# Binder edits against a transthyretin-like family protein from Ancylostoma ceylanicum

Target, the transthyretin-like family protein: MEVLVLACFVSGVSPFLGSVQSVAVTGKLNCNGKPAENVKVKLYEREVLLDTLLDKGFSNETGEFYLEGSKQELSVIDPKVNIYHRCNYDGICLKKLSIKIPKNYVTEGETPTKVFEIGDVNLAGEFSGESTDCFN

Starting minibinder: MDKKFKKRLKRKAKFLSKKDREELEKMLDSVDNSDDLKDFEEFFEAFEEEEKKNKNFKNLSDKEFIEEFLKFLKKWQKEN

This is the structural model for those sequences.
Amino acid sequence: MEVLVLACFVSGVSPFLGSVQSVAVTGKLNCNGKPAENVKVKLYEREVLLDTLLDKGFSNETGEFYLEGSKQELSVIDPKVNIYHRCNYDGICLKKLSIKIPKNYVTEGETPTKVFEIGDVNLAGEFSGESTDCFN
Amino acid sequence: MDKKFKKRLKRKAKFLSKKDREELEKMLDSVDNSDDLKDFEEFFEAFEEEEKKNKNFKNLSDKEFIEEFLKFLKKWQKEN
């Protein structure tokens, strides 16, 4: 067991920890047609107990964002992007919109070969499953 | 999250609007029921550390405490 693990680390592959997998996502955010600048966006891998953060950032002055990340995992990772915003919302927390990333956008390796495009999203919309988040 | 901290915060939150208080209380209640969200732990640890470093927190009225808490929360939301 230990000898096998050492040989795998030398080769850059670990049979006990799974393969490195990566994913990338991009989009453009607006609130009623105005670019939604400084909107917090987080890329997660969904797990049964806890989600793992892969990347985070903020939308730019045109409302655009790009995130990418990787994780070593035995099974195909289950990625999602969370968008935390205040469009049409004046409370103390943030609204959280979660969008699943299709598994066919997951790349074997550290560098994504495809980018999932969520498109131009109006944050004023009514999204099924949108929730409130105070601490993310 | 420490149940004493949660109760202290809920008690002091009466100075928020009804809408804001209900949002905060709902979120605080969900933290205790989670198989735990690492982001909540990081936030509360950061706030407790700030509270220890800033001894002015001992002397705040309930309203002033909530205002400082919301200021810290707003900064956290922008930075994390």

All structures and binding changes came from a model's prediction for each variant, not from measurement.

## 1. E23A, L24K and Q77M

The binder edits E23A, L24K and Q77M were predicted to impair binding severely, so the starting design remained the reference, the best design so far. In its helix 2, E23 had hydrogen-bonded to target Y89 and the I92 backbone, while L24 lay against target F135. In helix 5, Q77 had hydrogen-bonded to target K40, R86 and the backbones of I92 and C134. Alanine and methionine cannot reproduce those side-chain bonds, but the mutant could not be placed reliably, and no single edit could be blamed.

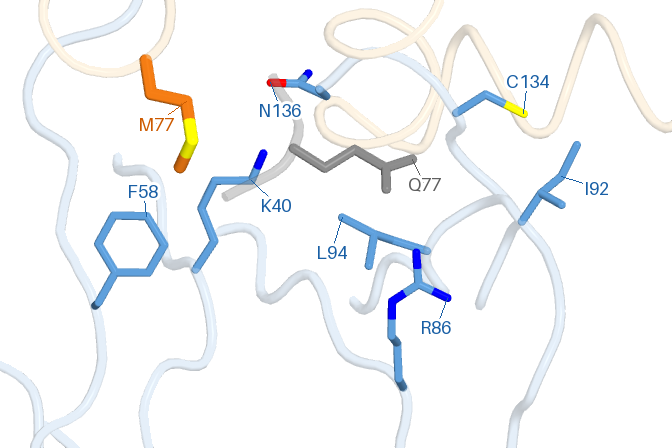
Q77M overlaid on the reference pose near target K40, R86, I92 and C134, with the old side chain gray, the new one orange and target residues blue. Here and below, any dashes link polar atoms that lie close in one sampled model; the description keeps to bonds found in a majority of the models.

## 2. L28F

L28F, in helix 2, left predicted affinity essentially unchanged and was not kept. The leucine had rested against target F135, whereas the phenylalanine found no lasting partner. Binder V31 now met target F135, and binder D35 formed a backbone hydrogen bond with target D51, while contacts with target D133 and Y44 were lost. These changes may have offset one another.

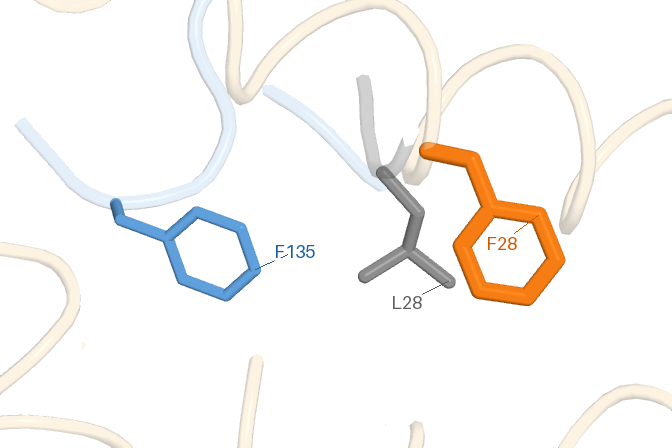
L28F beside target F135.

## 3. L24Y, M27H and Q77Y

Predicted affinity fell sharply with L24Y, M27H and Q77Y, and the reference stood. Binder L24 and M27 had together covered target D133, C134 and F135, near the end of the chain, and binder Q77 had bonded to the backbone of that same segment. The mutant had no dependable binding mode. Three rigid rings may have fitted poorly where more adaptable side chains had been.

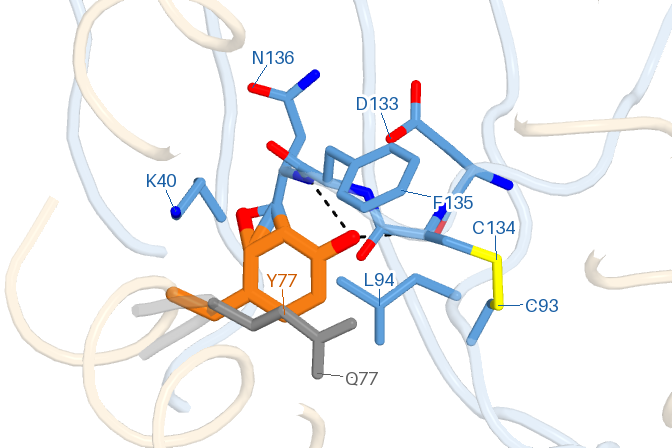
Q77Y among target K40, L94, C134 and F135.

## 4. E23R, M27R and F43L

Together, E23R, M27R and F43L were expected to hurt binding greatly and were discarded. The edits reversed the charge that had faced target Y89, put another long cation where methionine had lain along target D133 to F135, and removed a helix 3 ring from beside target F135. Any of these could have mattered, and the modelled complex was too uncertain to distinguish them.

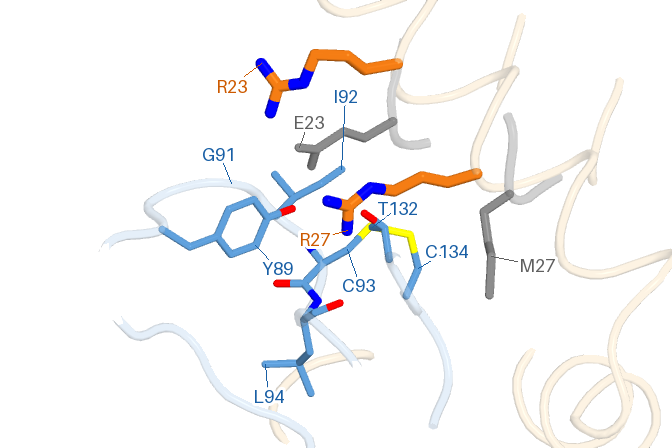
E23R and M27R overlaid on the reference pose near target Y89, I92, C93 and C134.

## 5. K78Y

K78Y made no appreciable difference to predicted binding and was not adopted. At this position in helix 5, lysine and tyrosine alike only grazed target F58, so the new ring found no substantial aromatic contact. Elsewhere, binder Q77 gained a contact with target C93 and binder M27 lost one with target D133.

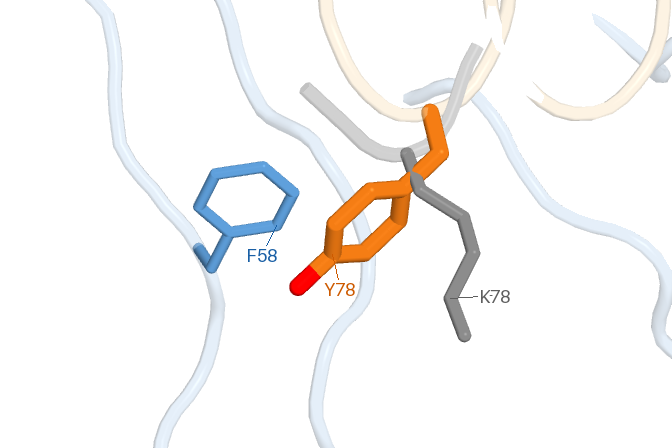
K78Y near target F58.

## 6. K19Q, F40L and N80A

Predicted affinity held about level with K19Q, F40L and N80A, leaving the reference in place. Binder Q19 gave up the lysine's salt bridge to target D90, but binder L40 still lay against target F135. The binder's last residue switched its backbone hydrogen bond from target K42 to K56, a kind of bond that needs no particular side chain. In this combination, neither the salt bridge nor the ring at position 40 appeared essential.

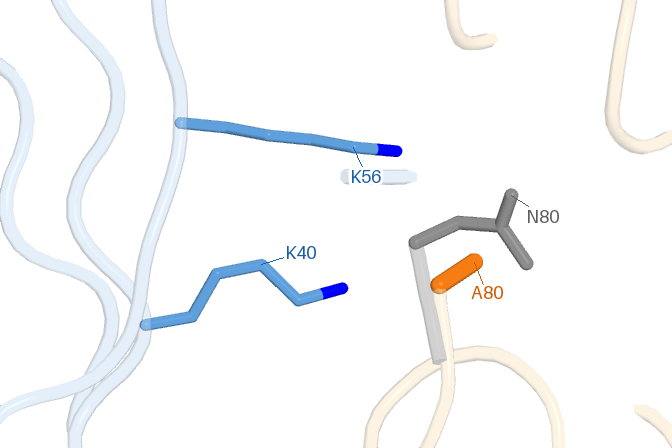
N80A with target K40 and K56.

## 7. E23A and K78E

The pair E23A and K78E was predicted to impair binding and was dropped. Alanine could not supply the hydrogen bonds from binder E23 to target Y89 and I92, whereas binder K78 had only brushed target F58. That made E23A the more obvious suspect, although the mutant's placement was uncertain and the charge reversal at position 78 could also have contributed.

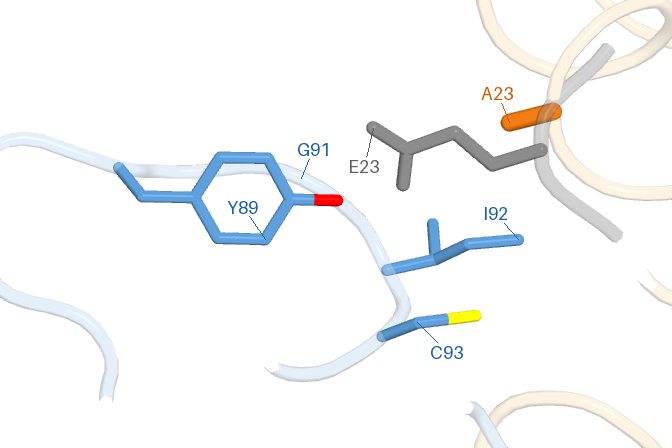
E23A facing target Y89, G91, I92 and C93.

## 8. E79R

With E79R, predicted affinity rose greatly, and the mutant became the reference. The glutamate, in the binder's tail, had made no lasting contact. The arginine hydrogen-bonded to the backbone of target N136 and, through its own backbone, to target K40. Binder W76 also settled against target F135, and binder N80 against target F58. Better seating of this whole end of the binder probably outweighed the cost of bringing a positive charge near target K40 and K42.

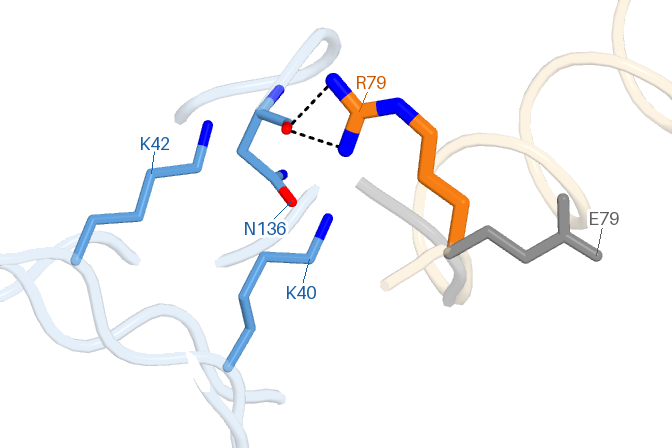
E79R with target K40, K42 and N136.

## 9. N80D

N80D was expected to hurt binding and was not retained. The binder's terminal residue kept its backbone hydrogen bond to target K56 but lost contact with target F58. Aspartate is close to asparagine in size, yet its charge favors water and may have suited an aromatic surface less well. Alanine had been tolerated here in mutant 6, but that was before the F58 contact had formed.

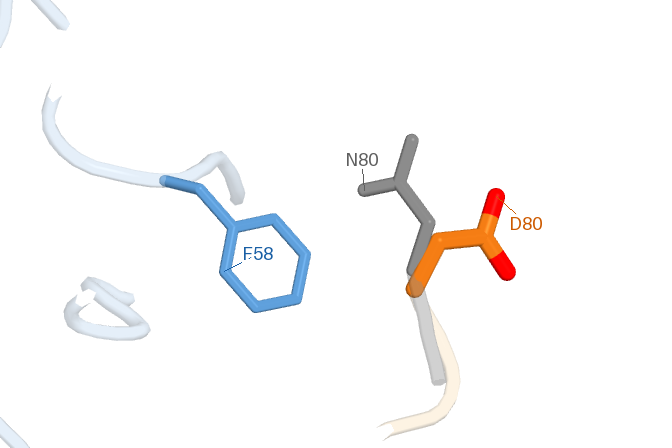
N80D near target F58.

## 10. F40W

Predicted affinity fell steeply with F40W alone, and the reference was unchanged. Binder F40, in helix 3, was one of the nonpolar residues surrounding target F135, and with tryptophan there no reliable complex emerged. Since the smaller leucine had been tolerated in mutant 6, the likeliest reading was a size limit, with the indole crowding the space for the target's ring.

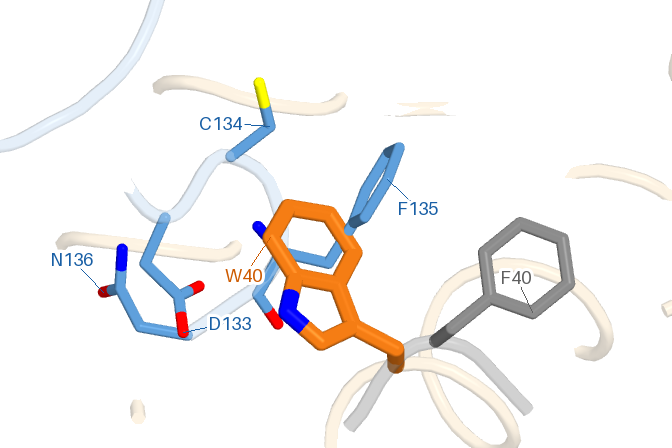
F40W overlaid on the reference pose beside target D133, C134, F135 and N136.

## 11. M27Q, D35N and K74R

M27Q, D35N and K74R were predicted to improve binding, and all three entered the reference. Binder Q27 gave up methionine's contact with target F135 but hydrogen-bonded to target T132 and the backbones of T132 and C134. An amide suits exposed backbone because it can both donate and accept hydrogen bonds.

Binder N35 stayed against target D51 without the former pairing of negative charges, though it lost a salt bridge to target K80. Binder R74 made a new contact with target R86 despite their like charge. Meanwhile binder Q77 lost its bond to target R86, and binder W76 left target F135. The new hydrogen bonds and the relief of repulsion were plausible causes, but no edit was tested alone.

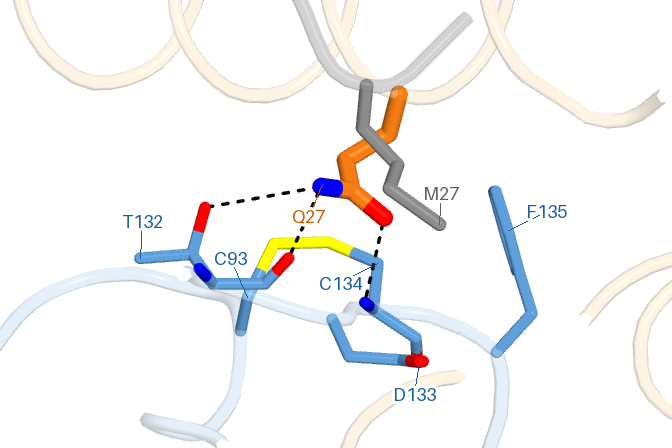
M27Q among target C93, T132, D133, C134 and F135.

## 12. E23V, N35M and L73F

Combining E23V, N35M and L73F lowered predicted affinity drastically, so none was kept. Valine removed the group that had bonded to target Y89 and I92, methionine replaced a polar neighbor of target D51, and phenylalanine added bulk where binder L73 had met target C134 and F135. Without a trustworthy model of the complex, lost bonds and crowding both remained possible.

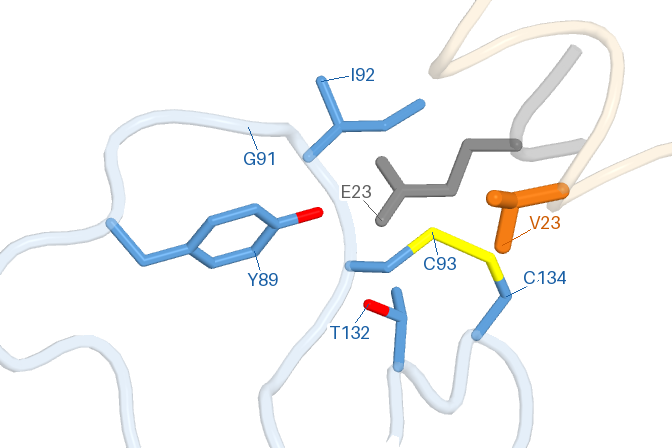
E23V near target Y89, I92, C93 and T132.

## 13. D20F

D20F was predicted to impair binding severely and was set aside. Binder D20, in helix 2, had lain against target I92. A phenyl ring can pair well with isoleucine, but this mutant could not be positioned with any certainty. The ring may have been too large for the space beside the target loop, although the single earlier contact did not explain so large a loss.

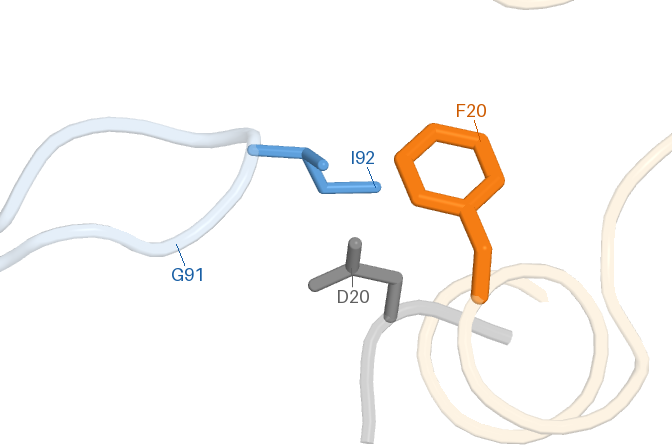
D20F overlaid on the reference pose next to target G91 and I92.

## 14. S34G

S34G was expected to help binding and was carried forward. Both residues, in the loop before helix 3, only skimmed target L49 and L50. However, binder N35 gained a hydrogen bond to the backbone of target D51, and binder D39 and W76 closed against target F135. Binder D36 lost a salt bridge to target K96, and binder D39 lost its links to target K42 and Y44. Glycine's backbone freedom may have let the neighboring helix settle more favorably.

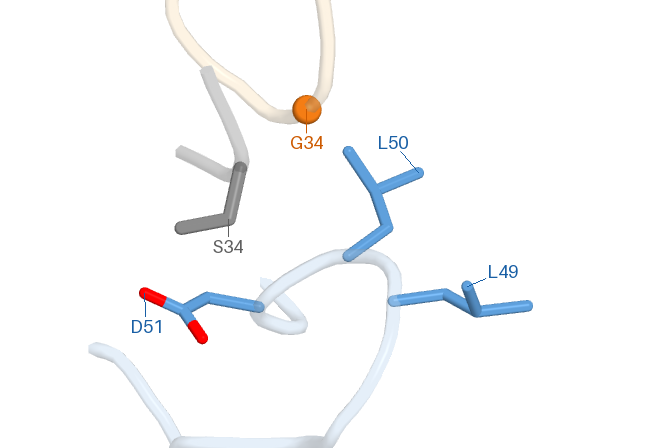
S34G beside target L49, L50 and D51.

## 15. D20I, Q27V and F40W

Predicted affinity fell far below the reference with D20I, Q27V and F40W, and the edits were discarded. Isoleucine put a branched side chain beside target I92, and valine could not make the hydrogen bonds from binder Q27 to target T132 and C134. No reliable arrangement was found. Because F40W had been very damaging alone, this mutant said little about the other two edits.

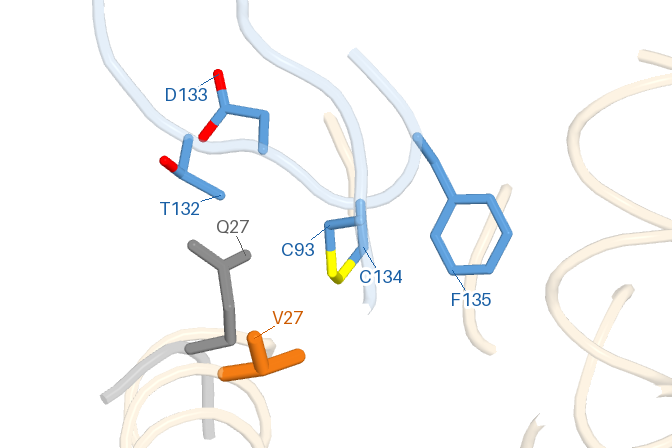
Q27V with target C93, T132, D133, C134 and F135.

## 16. N33E and F44A

N33E and F44A raised predicted affinity and joined the reference. Neither binder position held a steady target contact before or after, since F44 in helix 3 had by then lost its initial contact with target F135. The contacts did not explain the gain, though an effect on the binder's own fold was possible.

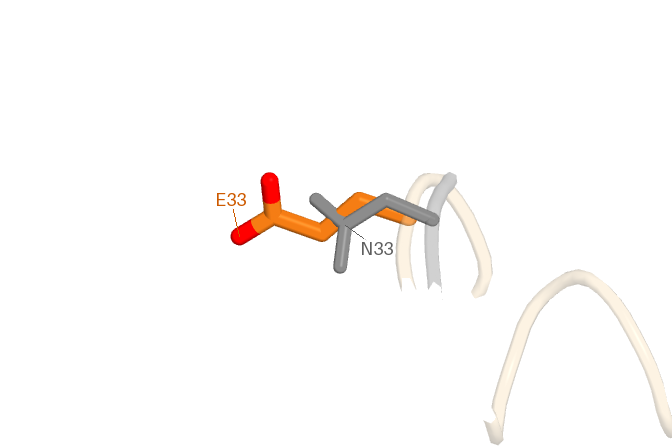
N33E, with no target residue near enough to be drawn.

## 17. D2Y, V31A and K78R

D2Y, V31A and K78R were predicted to improve binding, and the mutant became the reference. Binder position 2 stayed off the interface, A31 lost valine's contact with target F135, and R78 only grazed target F58, as lysine had. The unedited binder E23 exchanged its hydrogen bonds to target Y89 and I92 for one to target T132. This suggested a small shift in fit, but gave no clear cause for the gain.

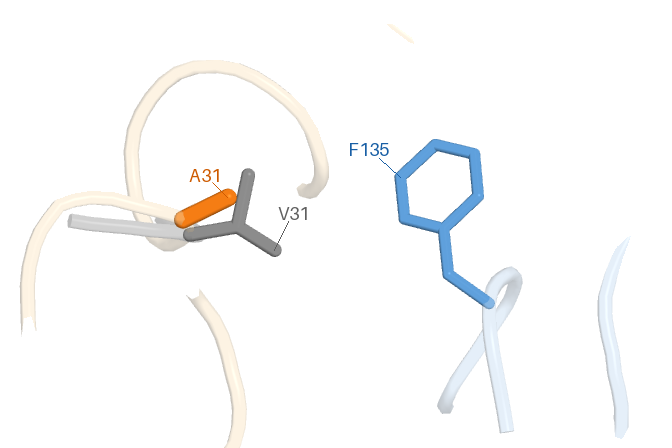
V31A near target F135.

## 18. E23R, Q77R and N80Q

E23R, Q77R and N80Q were expected to hurt binding badly and were not kept. Binder E23 had fitted against target I92, C93 and T132, binder Q77 had bridged the backbones of target I92 and C134, and binder N80 had touched target F58. The longer, positive arginines may have disrupted the first two sites, but the mutant's position was unresolved and the edits could not be separated.

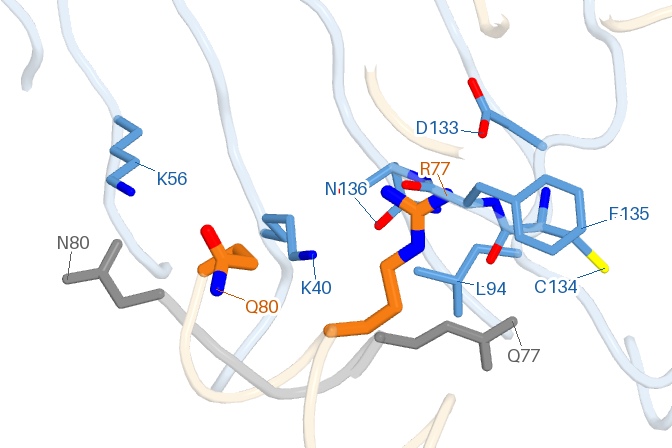
Q77R and N80Q overlaid on the reference pose near target K40, K56, L94 and C134.

## What the target wants from a binder

The best design overall was mutant 17, with predicted binding far better than at the start. It carried D2Y, M27Q, V31A, N33E, S34G, D35N, F44A, K74R, K78R and E79R.

Final sequence: MYKKFKKRLKRKAKFLSKKDREELEKQLDSADEGNDLKDFEEFAEAFEEEEKKNKNFKNLSDKEFIEEFLKFLRKWQRRN

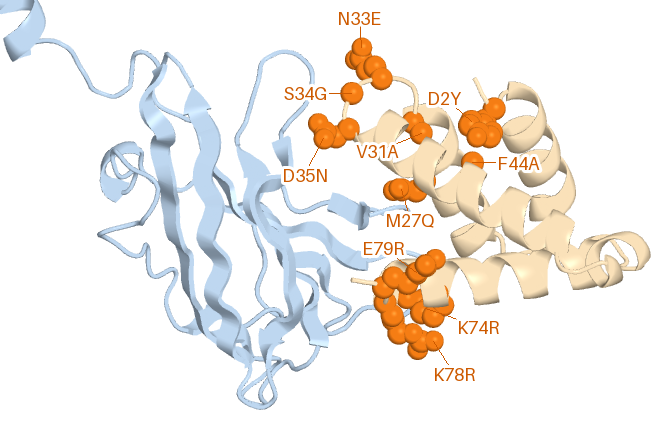
The final complex, with the target pale blue, the binder pale orange and side chains that differ from the start as orange spheres.

The predictions favored a binder that enclosed target F135 in nonpolar side chains, here L28, F40, F43, L73 and W76. Fit appeared to matter more than bulk: position 40 accepted phenylalanine or, alongside other edits, leucine, while enlarging L28 brought no gain.

Around this core, they favored polar groups able to hydrogen-bond to the target's loops. Binder Q27 and Q77 bonded to the backbone at target I92, T132 and C134, binder E23 reached target T132, and the neutral binder N35 sat beside acidic target D51. Binder D20 and L70 flanked target I92. The clearest single gains came from arginine at binder position 79 and glycine at 34. Neither held a steady contact in the final complex, so both may have helped by positioning their neighbors.

The predictions argued against tryptophan at binder position 40, phenylalanine at 20 and aspartate at 80. Every mutant that replaced binder E23 or Q77 also lost predicted affinity. Those replacements always came with other edits, but the pattern favored keeping both residues.